The binder in this run, a nanobody, covered a helical surface where aromatic and aliphatic side chains lay beside charged ones. That surface belonged to an RNA polymerase sigma-70 region 2 domain-containing protein from Bacteroidales, possibly just one domain of it. Every structure here was computed and every binding outcome inferred from those models, with nothing measured.

Target: MNSESDIRNFNNLFNEYYSRFVRFAMGYLKDRPVAEDFVSEAFTLYWENRENLLPNTNAPAYILTIVKNKCINHLHHEQIRLRTEKPISAITFII

Starting nanobody: QVQLVESGGGLVQAGGSLRLSCAASRSDSIIGDMGWYRQAPGKQRELVADIGYDGSTNYADSVKGRFTIARDNAKNTAYLQMNSLKPEDTAVYYCNARDILSPKEQLWGQGTQVTVSS

Co-folded model of the target and the binder:
Amino acid sequence: MNSESDIRNFNNLFNEYYSRFVRFAMGYLKDRPVAEDFVSEAFTLYWENRENLLPNTNAPAYILTIVKNKCINHLHHEQIRLRTEKPISAITFII
Amino acid sequence: QVQLVESGGGLVQAGGSLRLSCAASRSDSIIGDMGWYRQAPGKQRELVADIGYDGSTNYADSVKGRFTIARDNAKNTAYLQMNSLKPEDTAVYYCNARDILSPKEQLWGQGTQVTVSS
Repeated sequence: MNSESDIRNFNNLFNEYYSRFVRFAMGYLKDRPVAEDFVSEAFTLYWENRENLLPNTNAPAYILTIVKNKCINHLHHEQIRLRTEKPISAITFII
Repeated sequence: QVQLVESGGGLVQAGGSLRLSCAASRSDSIIGDMGWYRQAPGKQRELVADIGYDGSTNYADSVKGRFTIARDNAKNTAYLQMNSLKPEDTAVYYCNARDILSPKEQLWGQGTQVTVSS
């Protein structure tokens, strides 16, 4: 059930933190649309899971942790896609 | 409990280079702005360089063109590349970090000595 209090609290969180969290995500990413998507997804995950959180949960910290994890996972996937193996020259030196 | 771990200090001749590193003790920590300060004997601690979590940088005039700050947000680590070192750069260098959600909350490293001999 979505109470008016729940919606008001969510809007307050969004208005207070959205831009700051996008700026944080831009510290990992160079693609602003991707950064904005990750932050929006983090707020959505918080909203969908809000009734399962402990009563004393720090909502901004929870959301920011989701943003950070998405950013780190994205960087990991980008590195695999761009550089899937060690350089051939490094392998040659091992031999 | 997050701590900052500094490394890379030492003794170097004038004109030489050193690279300082500062890593947060926990990879799950969310670190905001990071920076380097220094304190020479008998002097107040002064800003050397800082870097925002978005990569924006600021330098003291005395180090511009010689020092470069960088960060790797995935590793929660900042680096200070110090080139063309001068005897007046001799100081204890302290890493500083600020919390994103509470920017007044500061963390300080224990310091690393940089000594530049003539």

Residues are numbered sequentially along each chain, not by an antibody scheme. At the start, the binder's Ile30, Ile100 and Leu101 lay against a hydrophobic stretch that included the target's Phe21, Phe24 and Leu64, while its Tyr53 and Asp54 met the target's Arg23. Each candidate was built from, and compared with, the best design so far, the incumbent.

## Candidate 1: G32L

G32L, in CDR1, was predicted to diminish binding. The binder's Gly32 had no steady target contact, and with leucine there the complex could not be modelled confidently. The larger side chain may not have suited this arrangement of the loops.

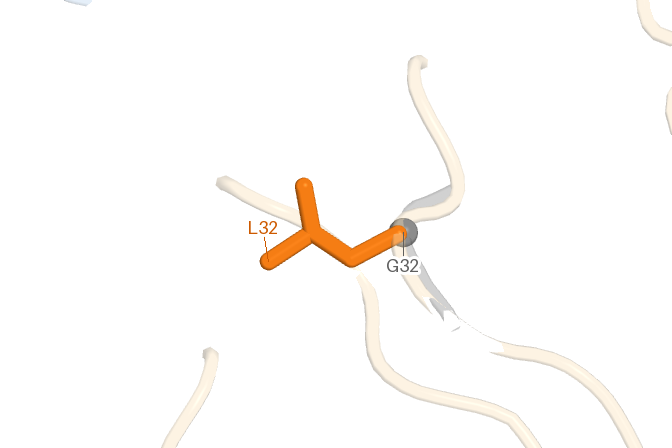
G32L laid onto the earlier pose, with no target residue near enough to draw; close-ups show old side chains gray, new ones orange and target residues blue. In every panel, a dashed line is a polar contact in that particular model; a bond that most other predictions lack is treated as absent in the text.

## Candidate 2: Y53F and D54Q

With Y53F and D54Q in CDR2, predicted binding was weaker. The binder's Tyr53 had hydrogen-bonded to the target's Arg23, and Asp54 had formed a salt bridge with it. The replacements removed a hydroxyl and a charge, and no reliable pose emerged. Either loss could have been responsible.

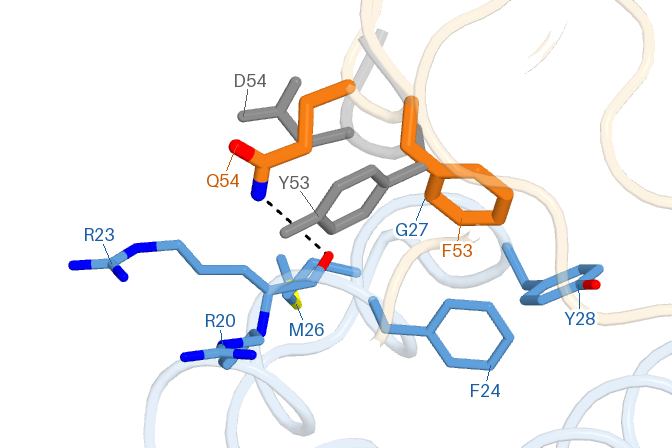
Y53F and D54Q with the target's Arg20, Arg23, Phe24, Met26, Gly27 and Tyr28.

## Candidate 3: D99P

D99P, in CDR3, was predicted to boost binding greatly and became the incumbent. Neither residue touched the target steadily, but the pose shifted. The binder's Leu101 traded packing on the target's Tyr17 for a backbone hydrogen bond to it, and framework Asn73 lost its bond to the target's Gly27. Proline restricts the backbone, so it may have held CDR3 in a favorable shape.

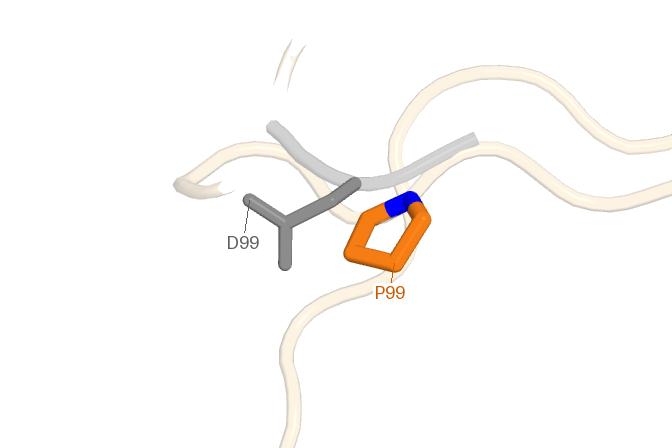
D99P, with the old binder laid onto the new pose and no target residue within drawing range.

## Candidate 4: G52E and I100V

Together, G52E and I100V were predicted to be strongly deleterious. The binder's Gly52 had only grazed the target's Arg23, while Ile100 had rested on Arg20, Phe21 and Phe24. The candidate had no dependable pose. Crowding by glutamate and reduced coverage by valine were both plausible causes.

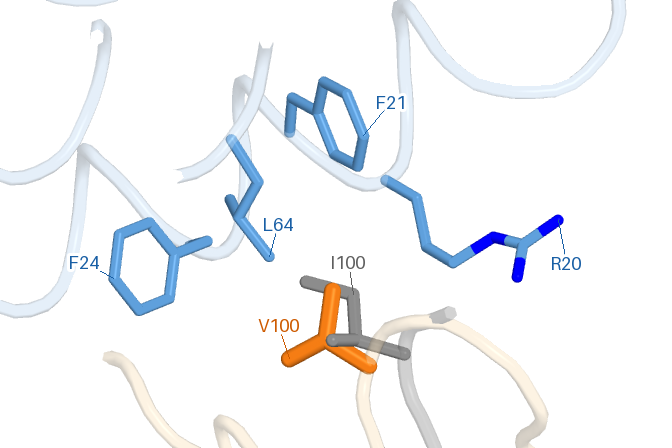
I100V with the target's Arg20, Phe21, Phe24 and Leu64.

## Candidate 5: R98E

R98E was predicted to be neutral, and the incumbent stayed. The binder's Arg98 had made no lasting contact, whereas glutamate formed a salt bridge with the target's Arg20. Perhaps the new pairing only repaid the cost of taking both charges away from water.

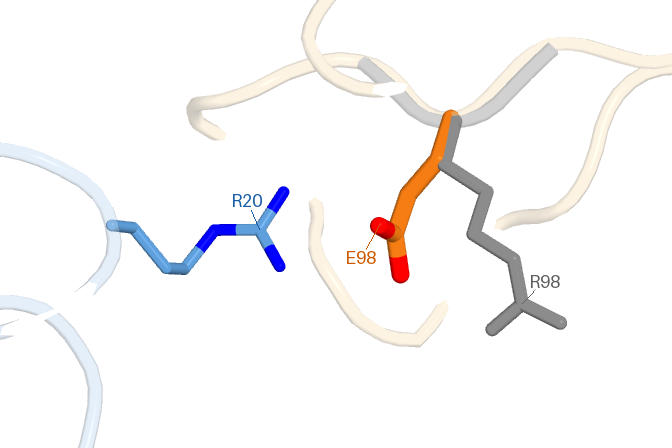
R98E with the target's Arg20.

## Candidate 6: S29V and I100L

Predicted binding was stronger with S29V and I100L, and both were carried forward. Binder position 29 stayed clear of the target. Like isoleucine, Leu100 packed on the target's Phe21 and Phe24, but it also reached Leu64 and exchanged packing on Arg20 for a backbone hydrogen bond. The binder's Asp33 and Asp54 lost their salt bridges to the target's Arg23. Leucine's different branching may have fitted better, though neither replacement was tested alone.

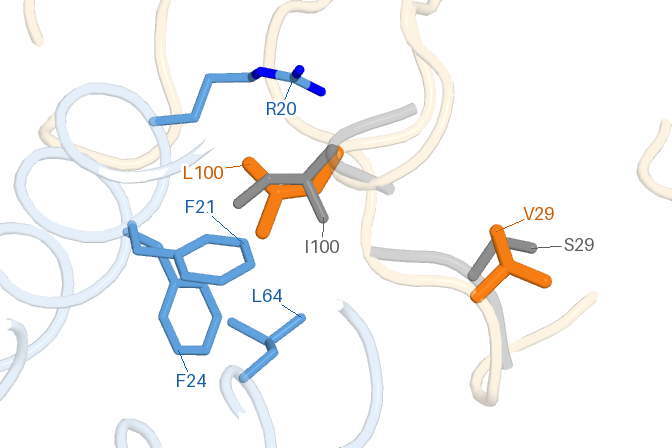
I100L and S29V with the target's Arg20, Phe21, Phe24 and Leu64.

## Candidate 7: Y53T

Y53T was predicted to be deleterious. The binder's Tyr53 had by now settled against the target's Phe24, Gly27 and Tyr28. Threonine instead hydrogen-bonded to the backbone of Arg23 and Phe24. The binder's Asp54 regained its salt bridge but left the target's Met26, and Leu101 lost its bond to the target's Tyr17. The polar gains apparently could not replace a broad aromatic ring.

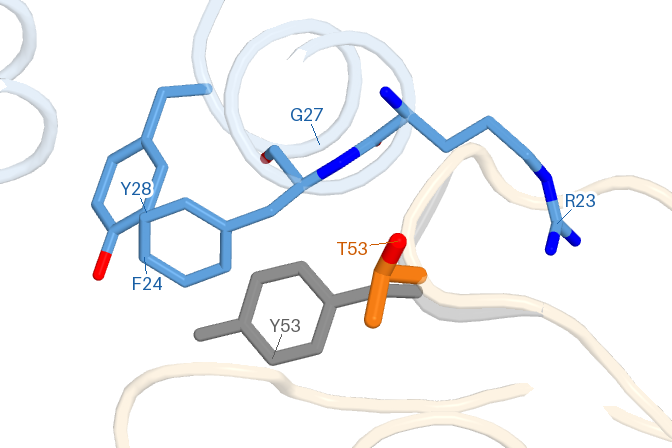
Y53T with the target's Arg23, Phe24, Gly27 and Tyr28.

## Candidate 8: G32L

Tried on the current incumbent, G32L was predicted to be highly beneficial and was kept. Where glycine had made no steady contact, leucine packed on the target's Arg20 and Arg23, whose long side chains offer nonpolar surface. The binder's Asp33 recovered its salt bridge to Arg23, Pro99 gained a backbone hydrogen bond to Arg20, and Pro103 reached the target's Glu16. Packing by Ile30 on the target's Leu64, and by Asp54 on Arg23, was lost.

The same replacement had been unfavorable in the starting design. The intervening changes, with their shift in pose, had presumably created a place for it.

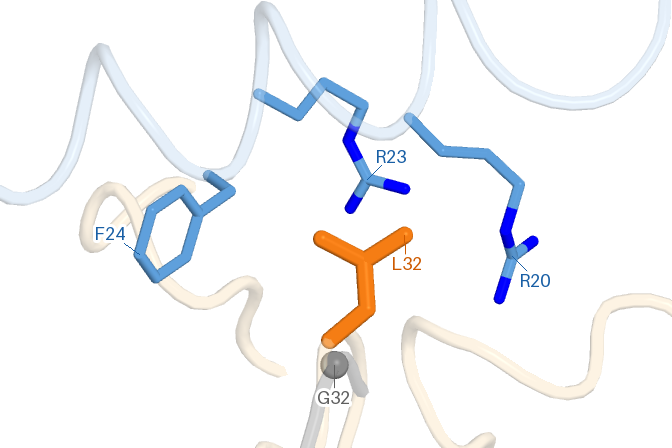
G32L with the target's Arg20, Arg23 and Phe24.

## Candidate 9: Y53N and L100N

Y53N with L100N was predicted to diminish binding sharply. The binder's Tyr53 and Leu100 had both packed on the target's Phe24, with Leu100 also covering Arg20, Phe21 and Leu64. No convincing pose remained. Small polar amides were probably poor partners for this greasy surface, although their separate effects were unknown.

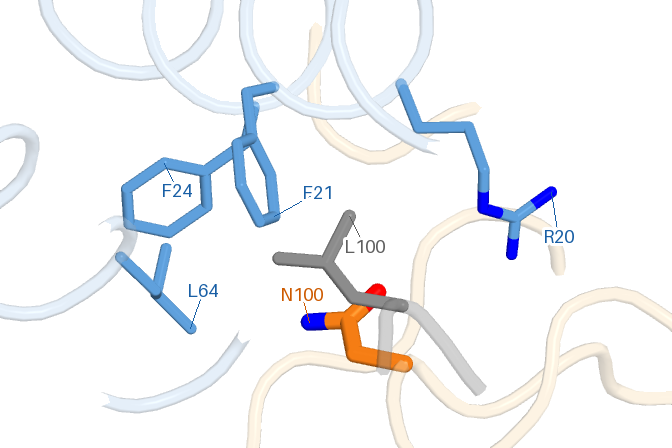
L100N laid onto the earlier pose, with the target's Arg20, Phe21, Phe24 and Leu64.

## Candidate 10: L101V

After L101V, predicted binding was much weaker. Valine kept the backbone hydrogen bond to the target's Tyr17 but lost all of leucine's packing on Phe21, Pro60, Ala61 and Leu64. Being hydrophobic was evidently not enough, and the side chain seemed to need leucine's reach.

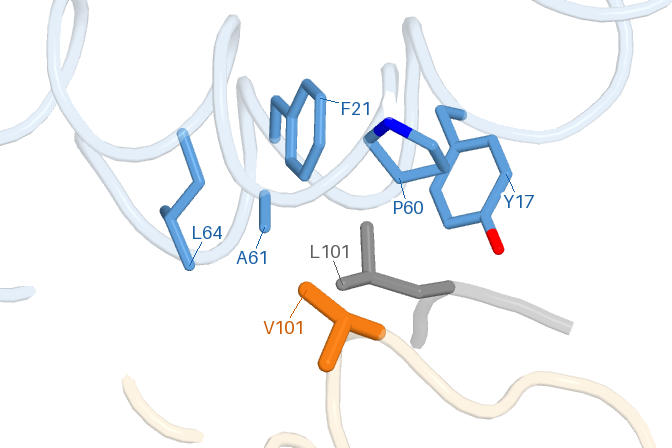
L101V with the target's Tyr17, Phe21, Pro60, Ala61 and Leu64.

## Candidate 11: P103Y

P103Y, in CDR3, was predicted to diminish binding. Proline had lain against the target's Glu16, Tyr17 and Arg20, and tyrosine kept only Arg20. The binder's Pro99 lost its bond to that arginine, though Ile30 regained the target's Leu64. Proline's compact ring may have let the loop sit closer.

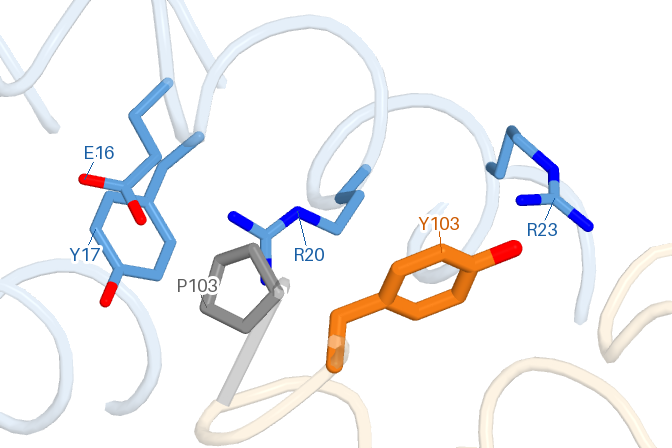
P103Y with the target's Glu16, Tyr17, Arg20 and Arg23.

## Candidate 12: Y53S and D54E

The pair Y53S and D54E was predicted to be severely deleterious. Glutamate kept aspartate's contact with the target's Met26 and added packing and a salt bridge with Arg23. Serine merely brushed the surface, giving up tyrosine's packing and its hydrogen bond to the target's Tyr28. The missing ring was the likelier cause, given Y53T, but glutamate could have contributed.

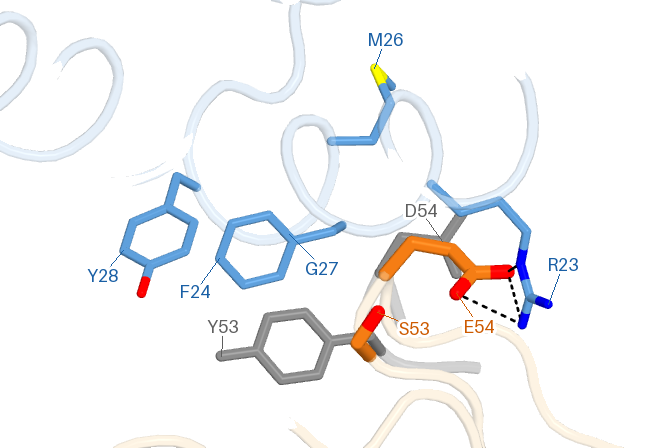
Y53S and D54E with the target's Arg23, Phe24, Met26, Gly27 and Tyr28.

## Candidate 13: P99D

Restoring aspartate with P99D made predicted binding far weaker. Both residues formed the backbone hydrogen bond to the target's Arg20, so the contacts did not explain the drop. It did fit the idea that proline helped by shaping the loop.

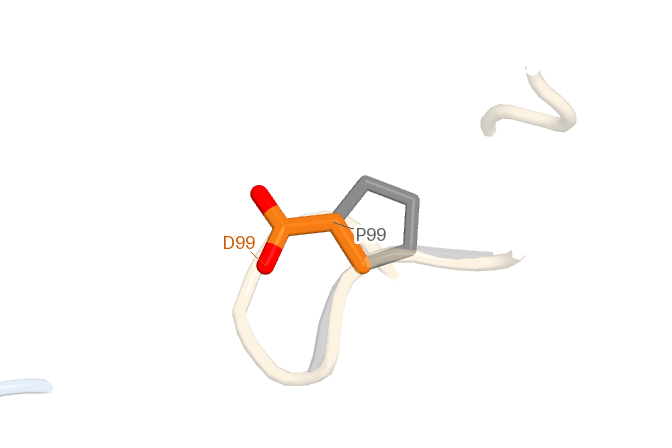
P99D, with no target residue close enough to show.

## Candidate 14: I30Y and P103H

Combining I30Y and P103H was predicted to diminish binding. The binder's Tyr30 kept isoleucine's contact with the target's Phe24, added Leu64 and Lys68, and hydrogen-bonded to the lysine. His103 retained only the target's Glu16, losing Tyr17 and Arg20. That loss may have outweighed any gain, but the effect of I30Y alone remained unknown.

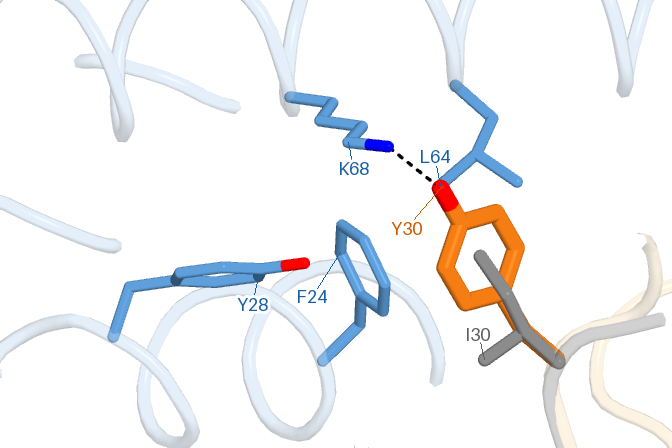
I30Y with the target's Phe24, Tyr28, Leu64 and Lys68.

## Candidate 15: P103W

P103W was predicted to be deleterious. Tryptophan packed on the target's Arg20 but not on Glu16 or Tyr17, and the binder's Pro99 again lost its hydrogen bond. As with tyrosine, a bigger ring touched less of the target, suggesting that shape mattered more than size here.

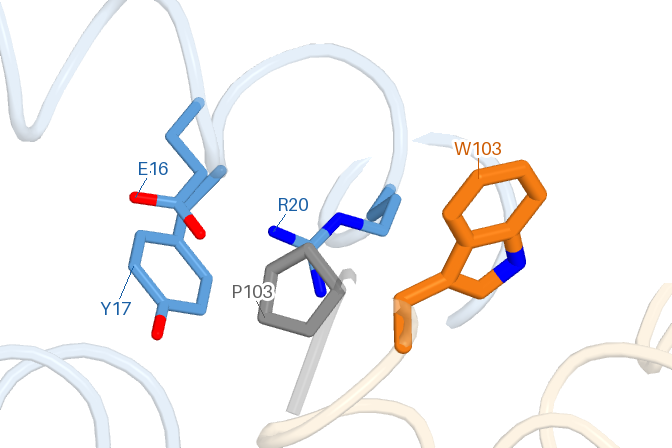
P103W with the target's Glu16, Tyr17 and Arg20.

## Candidate 16: D33G

With D33G in CDR1, predicted binding was much weaker. The binder's Asp33 had paired with the target's Arg23, whereas glycine made no steady contact and the nanobody adopted a different pose. The salt bridge may have anchored this incumbent, or glycine may have loosened the loop.

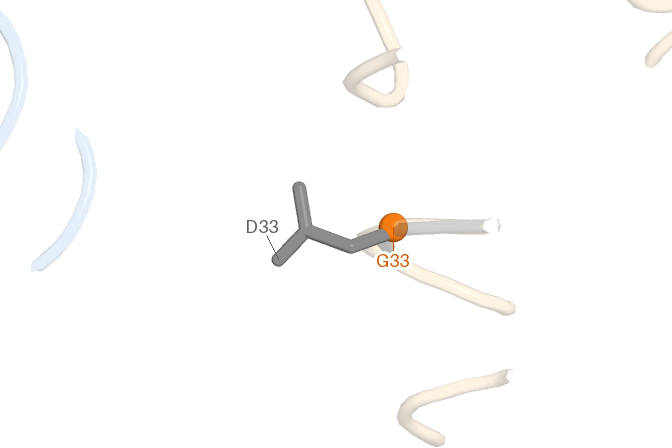
D33G, with the old binder laid onto the new pose and no target residue near enough to draw.

## The final design

Candidate 8 was the best overall, carrying S29V, G32L, D99P and I100L. Its interface was modelled confidently, and its predicted binding was far stronger than that of the start.

Final nanobody: QVQLVESGGGLVQAGGSLRLSCAASRSDVIILDMGWYRQAPGKQRELVADIGYDGSTNYADSVKGRFTIARDNAKNTAYLQMNSLKPEDTAVYYCNARPLLSPKEQLWGQGTQVTVSS

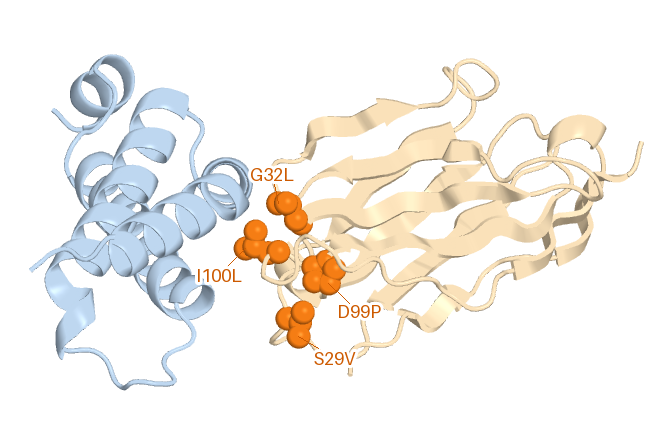
The whole final complex, with the target pale blue, the binder pale orange and side chains that differ from the start as orange spheres.

## What the target wanted

The predictions favored hydrophobic side chains of the right shape and reach. The binder's Leu100 and Leu101 covered the patch around the target's Phe21 and Leu64, while Ile30, Leu100 and the aromatic Tyr53 shared its Phe24. The target's Arg20 and Arg23 accepted nonpolar packing from the binder's Leu32, once the other replacements were in place, and Arg23 paired with the acidic Asp33. Proline was favored at binder position 99, probably for loop shape, and at 103, against the target's Glu16, Tyr17 and Arg20.

The predictions argued against shortening the binder's Leu101, putting small polar residues at 53, placing bulky aromatics at 103, or giving up Pro99 or Asp33. They also gave no reason to trade established packing for an extra salt bridge or hydrogen bond.